Side-chain swaps in a minibinder against an N-glycosylase

Target N-glycosylase: MDELVKVLETIDDEFMVREWLVRNVKGVGYKEASHFLRNIGFKNLSIIDFHIIDLLARYGLIKRPRSLTRRRYLEIEGLLRRISEKLGISLAELDLYLWYMETGRILK

Starting binder: PELTEEEMREEIRRSRRRVAAAAADDDVGFYAFMELIGGWSSAAQRALRNGYISLAEYEEAFDDILSLLAAYLRRMMQ

All structures and binding effects here are inferred by computation, and none has been measured.

The first step swaps Y to T at position 31, in the binder's second helix, and L to V at position 66, in its third. The model predicts improved binding. Y31 hydrogen-bonds to the backbone of target M101 and rests on R105, whereas the short T31 only grazes target Y59. V66 keeps leucine's contacts with target I83 and K86 and trades L79 for R82, which binder F62 now also reaches. The contacts don't clearly explain the gain, but both swaps enter the baseline, the best design so far.

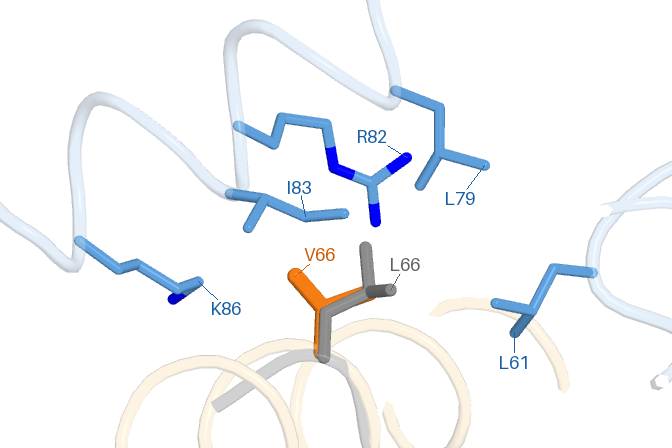
L to V at position 66 among target L61, L79, R82, I83 and K86, with the old side chain gray, the new one orange and the target blue. Only one of the repeated predictions is pictured each time, with dashes for its possible hydrogen bonds; the text counts only contacts that most of the models share.

Next come I to T at position 37 (helix 2) and Y to L at position 72 (helix 3). Against the baseline, predicted binding is far weaker, with no reliable bound arrangement. I37 sits against L61 in a target loop, while Y72 only brushes target M101. Putting a polar hydroxyl beside a leucine may spoil a hydrophobic contact, though losing the tyrosine could also matter. Neither swap is kept.

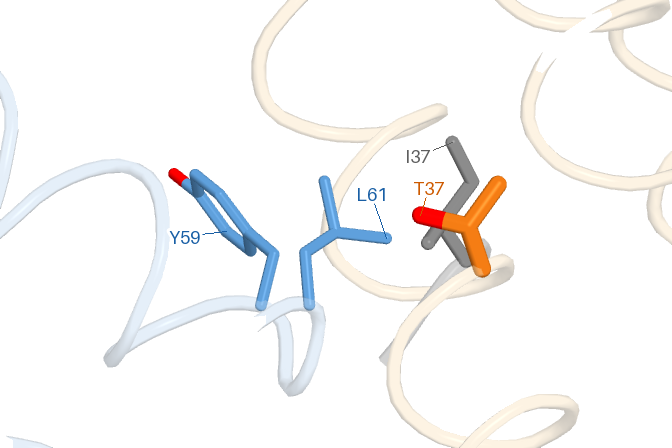
I to T at position 37, near target Y59 and L61.

With F to L at position 62 and M to T at position 77, both in helix 3, the variant looks like a much worse binder in the model, which cannot place it with confidence. F62 covers target L61, L79 and R82, and M77 reaches target I89 and Y97. Both replacements are smaller and plausibly leave nonpolar surface uncovered. The baseline stays.

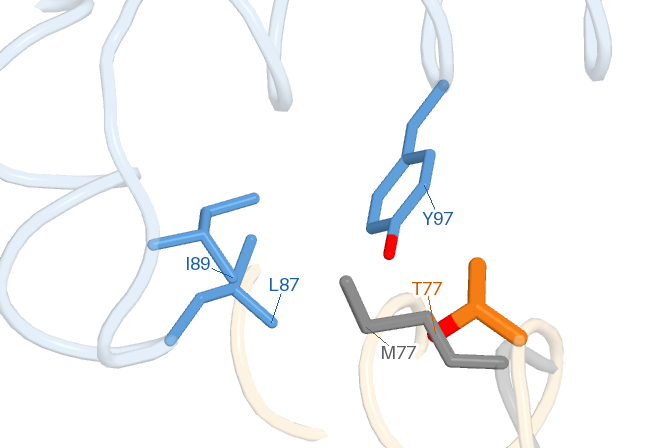
M to T at position 77, near target L87, I89 and Y97.

Following M to I at position 34 and L to I at position 73, the complex shows severely impaired predicted binding and no dependable geometry. M34, in helix 2, lies on target Y59, and L73, in helix 3, on target L87. Isoleucine is still hydrophobic, but it branches right beside the backbone, so shape may be the problem at either site. Both swaps are dropped.

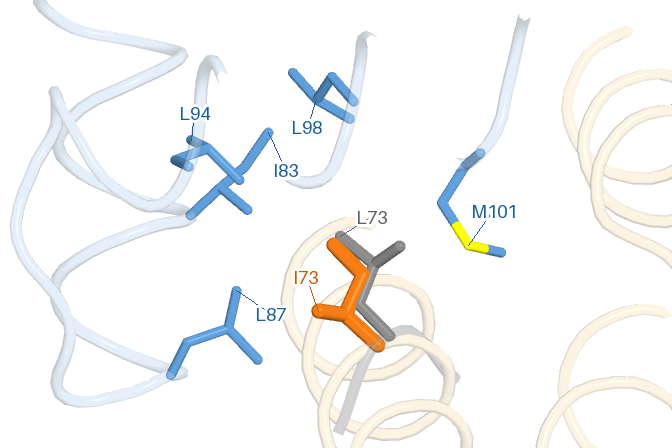
L to I at position 73, overlaid on the baseline's pose, with target I83, L87, L94, L98 and M101.

For F to P at position 30 (helix 2) and L to F at position 73, the model gives greatly impaired binding. F30 lies against target L55 and M101, while P30 leaves both and touches Y100. Proline also lacks the backbone NH that a helix uses for hydrogen bonding. F73 adds target I83, L94 and M101 to its L87 contact, yet the pair loses and is discarded. A wider reach at one position doesn't guarantee a better complex.

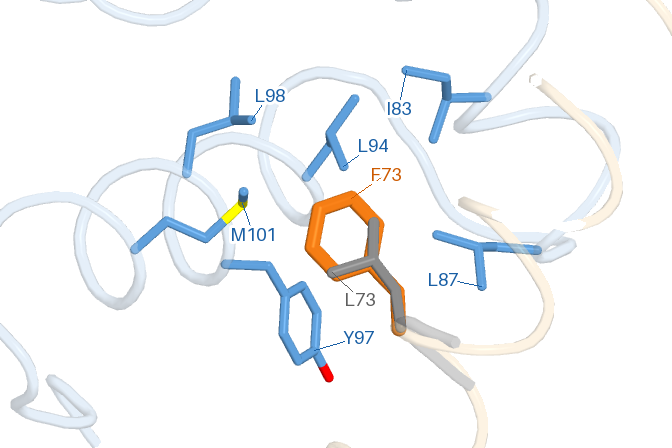
L to F at position 73, with target I83, L87, L94, Y97, L98 and M101.

Another step combines I to F at position 37 with L to F at position 73. Computed binding is far weaker than the baseline's, and no convincing pose emerges. The rings may be too bulky where I37 meets target L61 and L73 meets target L87. F73 has now failed without the proline, but alongside another swap, so its own effect remains unknown. Nothing carries forward.

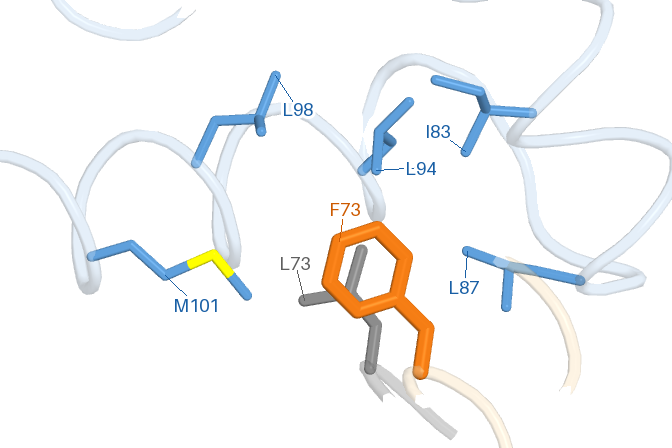
L to F at position 73, beside target I83, L87, L94, L98 and M101.

The variant with S to N at position 15, T to F at position 31 and V to L at position 66 looks like a better binder in the prediction. Position 15, in helix 1, has no steady target contact either way. Where T31 hardly reached target Y59, F31 packs against it and against E102, and binder E35 regains a contact with Y59. The restored L66 recovers target L79 while keeping R82, I83 and K86. Fuller packing is a plausible explanation, though no single swap can take the credit. All three join the baseline.

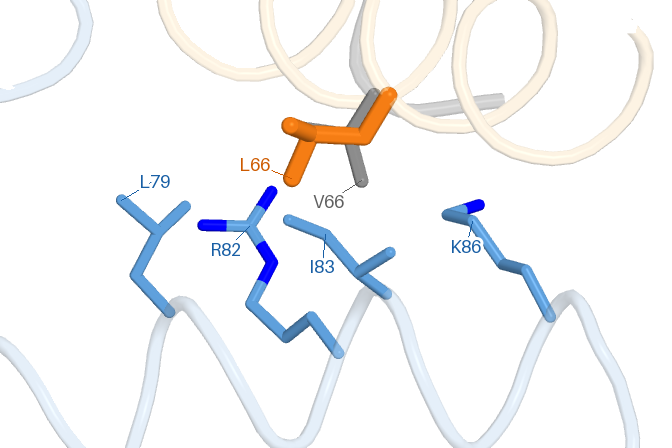
V to L at position 66, with target L79, R82, I83 and K86.

Following F to K at position 30, F to M at position 62 and L to I at position 66, modelled binding is badly impaired and the placement is uncertain. Lysine brings a charge to the spot where F30 meets target L55 and M101. The other swaps reshape the residues covering target L61, L79, R82, I83 and K86. Since valine was tolerated at 66, branching there is an unlikely explanation by itself. The baseline is unchanged.

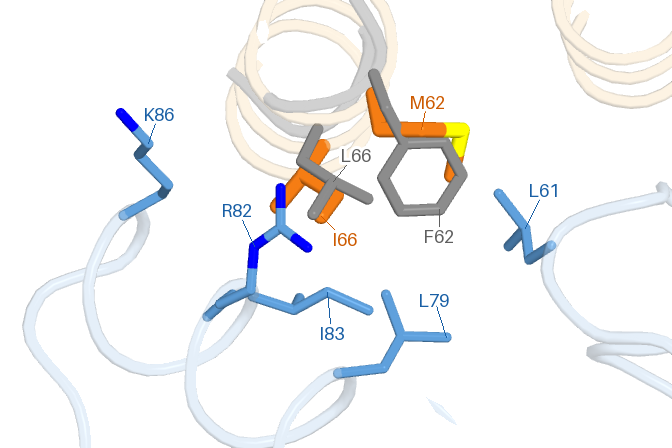
L to I at position 66 and F to M at position 62, with target L61, L79, R82, I83 and K86.

The model's result for I to V at position 37, G to A at position 38 and S to F at position 67 is strongly impaired binding, without a trustworthy pose. Valine shortens the side chain facing target L61, and alanine adds a methyl where G38, in helix 2, skims target Y59. In helix 3, phenylalanine cannot make S67's hydrogen bond to target K86. Any of these could be responsible, and none is kept.

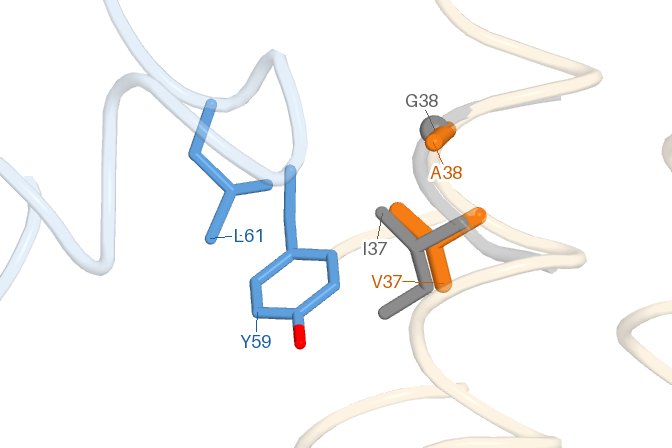
I to V at position 37 and G to A at position 38, beside target Y59 and L61.

Swapping M to L at position 76 and M to F at position 77, near the end of helix 3, gives weaker predicted binding than the baseline. L76 leaves target M101 for L107, while F77 keeps target Y97 and picks up M101. Over in helix 2, binder F31 loses target E102. The rearranged packing around M101 may suit this edge less well, and both methionines stay.

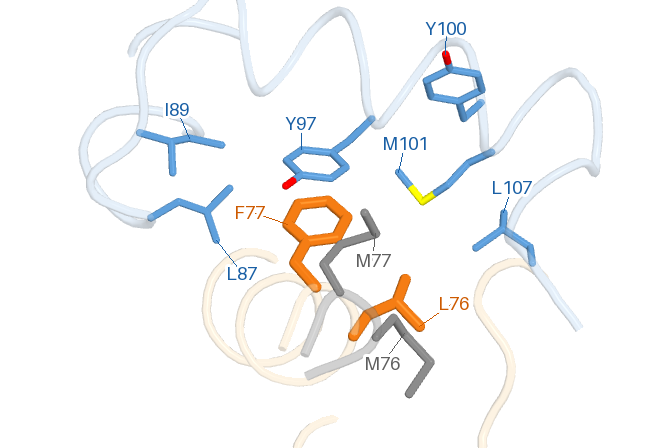
M to F at position 77 and M to L at position 76, with target L87, I89, Y97, Y100, M101 and L107.

With F to M at position 30, F to A at position 31 and L to Y at position 73, the variant is expected to be a far worse binder, and its pose is unresolved. It removes the rings that cover target L55, M101, Y59 and E102. It also brings a large, hydroxyl-tipped side chain to the hydrophobic surface around target L87. Both lost packing and crowding are plausible, and the swaps are set aside.

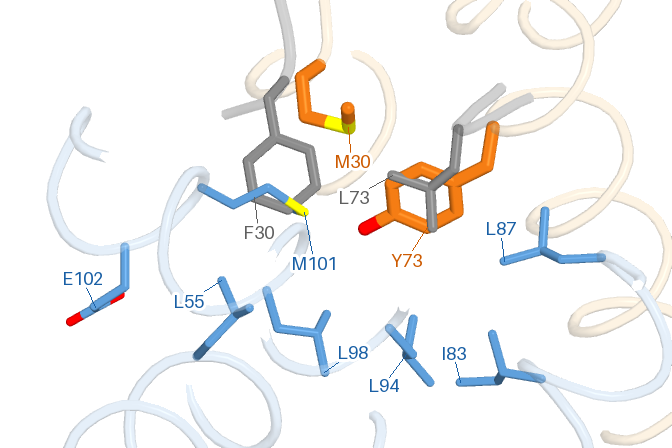
L to Y at position 73 and F to M at position 30, with target L55, I83, L87, L94, L98, M101 and E102.

After F to Y at position 30 and L to Q at position 66, the complex shows sharply impaired computed binding and no credible arrangement. Each swap adds a polar group to a packing position: F30 faces target L55 and M101, and L66 faces target L79, R82, I83 and K86. Burying such groups without hydrogen-bond partners is costly, which may be the trouble here. The baseline holds.

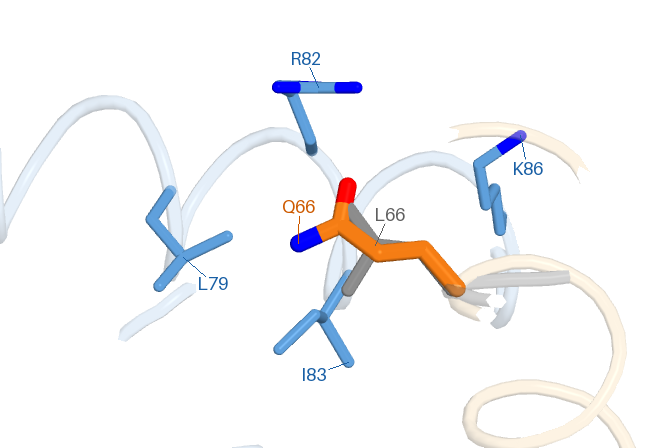
L to Q at position 66, overlaid on the baseline's pose, with target L79, R82, I83 and K86.

For L to F at position 66 and R to N at position 74, the prediction is heavily impaired binding, with no settled pose. A ring may overfill the space L66 occupies beside target L79 and I83. Asparagine is also much shorter than R74, which extends from helix 3 to hydrogen-bond with the backbone of target K86. Neither swap is retained.

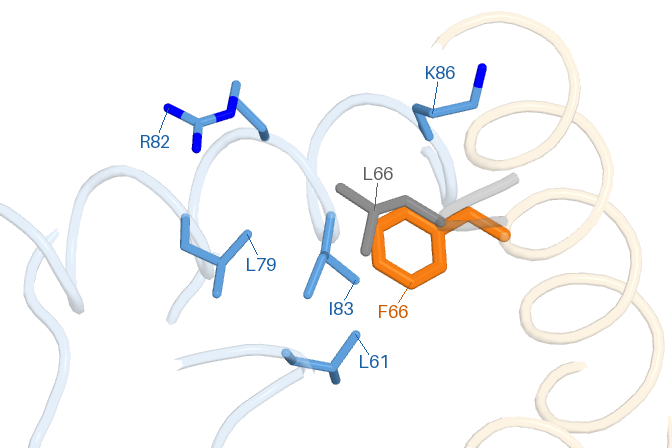
L to F at position 66, with target L61, L79, R82, I83 and K86.

Against the baseline, L to H at position 36 with M to K at position 76 gives stronger predicted binding. Position 36, in helix 2, makes no lasting target contact before or after. K76 packs on target M101 as the methionine did, perhaps using its carbon chain while its charge stays in water. Binder S67 now packs against target K86, and binder R74 against target L87. Slightly closer seating of helix 3 could explain the gain, though the contacts don't show which swap causes it. Both go into the baseline.

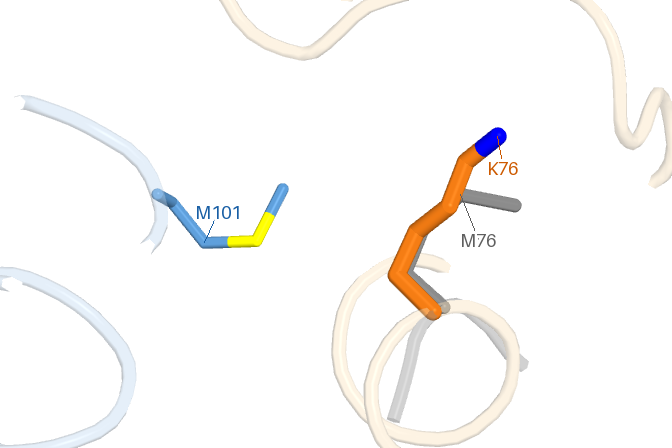
M to K at position 76, beside target M101.

The variant with F to Y at position 30 and M to A at position 34 looks like a much poorer binder in the model. F30 touches target L55, M101 and E102, but Y30 keeps only M101. A34 still meets target Y59, yet binder F31 and E35 both lose it, and F31 loses E102 as well. Despite new contacts elsewhere, including binder I37 with Y59, helix 2 seems less well seated. The pair is dropped.

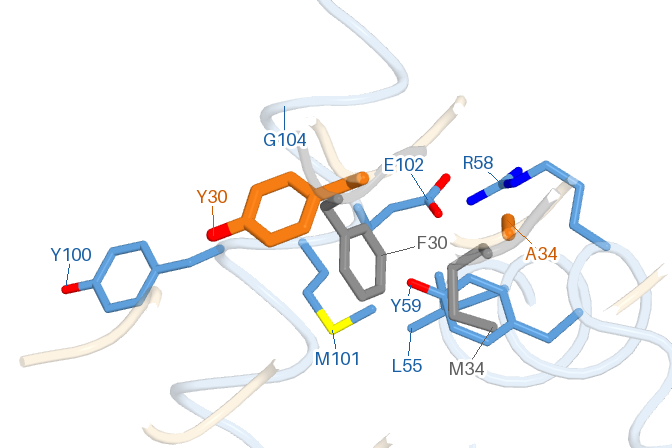
F to Y at position 30 and M to A at position 34, with target L55, R58, Y59, Y100, M101, E102 and G104.

Following F to M at position 30, A to L at position 70 and K to R at position 76, predicted binding falls steeply and the binder has no well-defined position. A70 tucks against target K86 and L87 from helix 3, where leucine may not fit. Methionine gives up the flat ring facing target L55, M101 and E102, and arginine enlarges the charged group beside M101. The effects can't be separated, and the baseline remains.

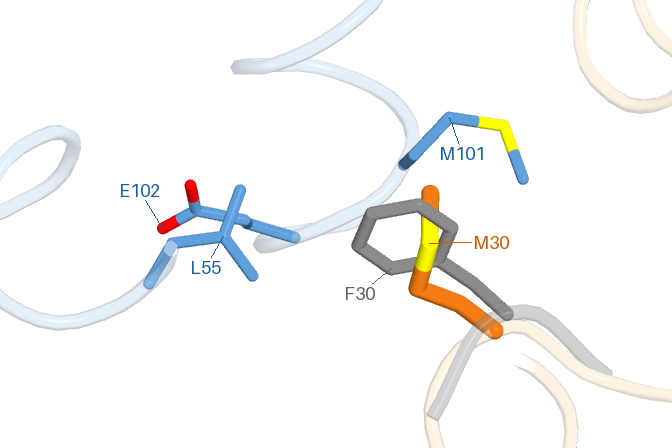
F to M at position 30, overlaid on the baseline's pose, with target L55, M101 and E102.

The model reports impaired binding for M to F at position 34 with R to E at position 74. F34 keeps target Y59 and adds L55. E74, however, loses arginine's hydrogen bond to the backbone of target K86 and only grazes L87. A carboxylate cannot donate a hydrogen bond to a backbone carbonyl, so that loss may outweigh the added packing. Neither swap is carried forward.

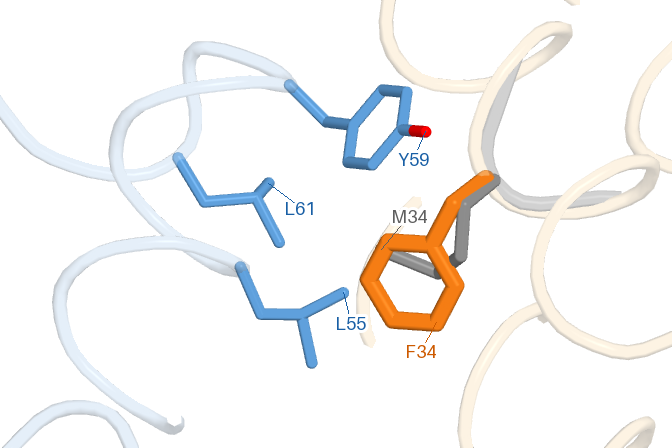
M to F at position 34, with target L55, Y59 and L61.

The best design overall is the baseline left by the swaps at 36 and 76. It differs from the start by S to N at position 15, Y to F at 31, L to H at 36 and M to K at 76. It is predicted to bind far better than the start, with a confidently modelled interface.

Final binder: PELTEEEMREEIRRNRRRVAAAAADDDVGFFAFMEHIGGWSSAAQRALRNGYISLAEYEEAFDDILSLLAAYLRRKMQ

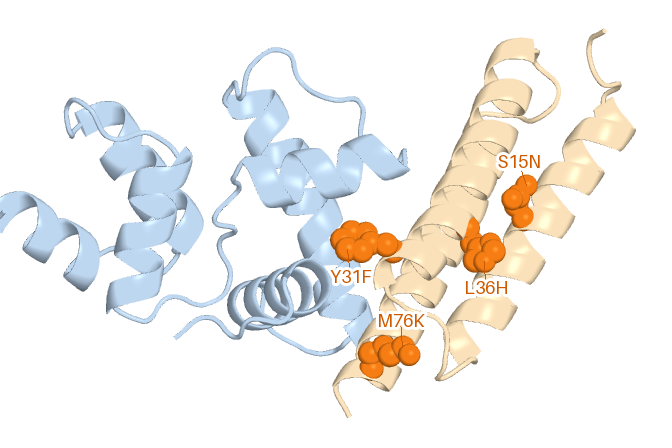
The whole final complex, with the target pale blue, the binder pale orange and side chains that differ from the start as orange spheres.

For this target, the predictions favor a closely fitted hydrophobic face on two binder helices, although every step changed several residues, so each preference is an inference. On helix 2 they favor phenylalanine at 30 against target L55 and M101, phenylalanine at 31 and methionine at 34 against Y59, and isoleucine at 37 against L61. On helix 3 they favor phenylalanine at 62 and leucine at 66 around target L79, R82 and I83, although valine is tolerated at 66. Further along, they favor a small alanine at 70, leucine at 73 against target L87 and L98, and methionine at 77 against Y97.

The favored design surrounds this face with polar contacts. Binder S41 and Q45 hydrogen-bond to the backbone of target G60, D63 forms salt bridges with target R82 and K86, and S67 and R74 hydrogen-bond to K86. Lysine suits position 76, beside target M101.

The predictions argue against replacing F30, I37, F62 or L73, since every variant that did so fared far worse, even with similar side chains. They also discourage polar or aromatic residues at 66, extra bulk at 70, and giving up the hydrogen-bond donors at 67 and 74.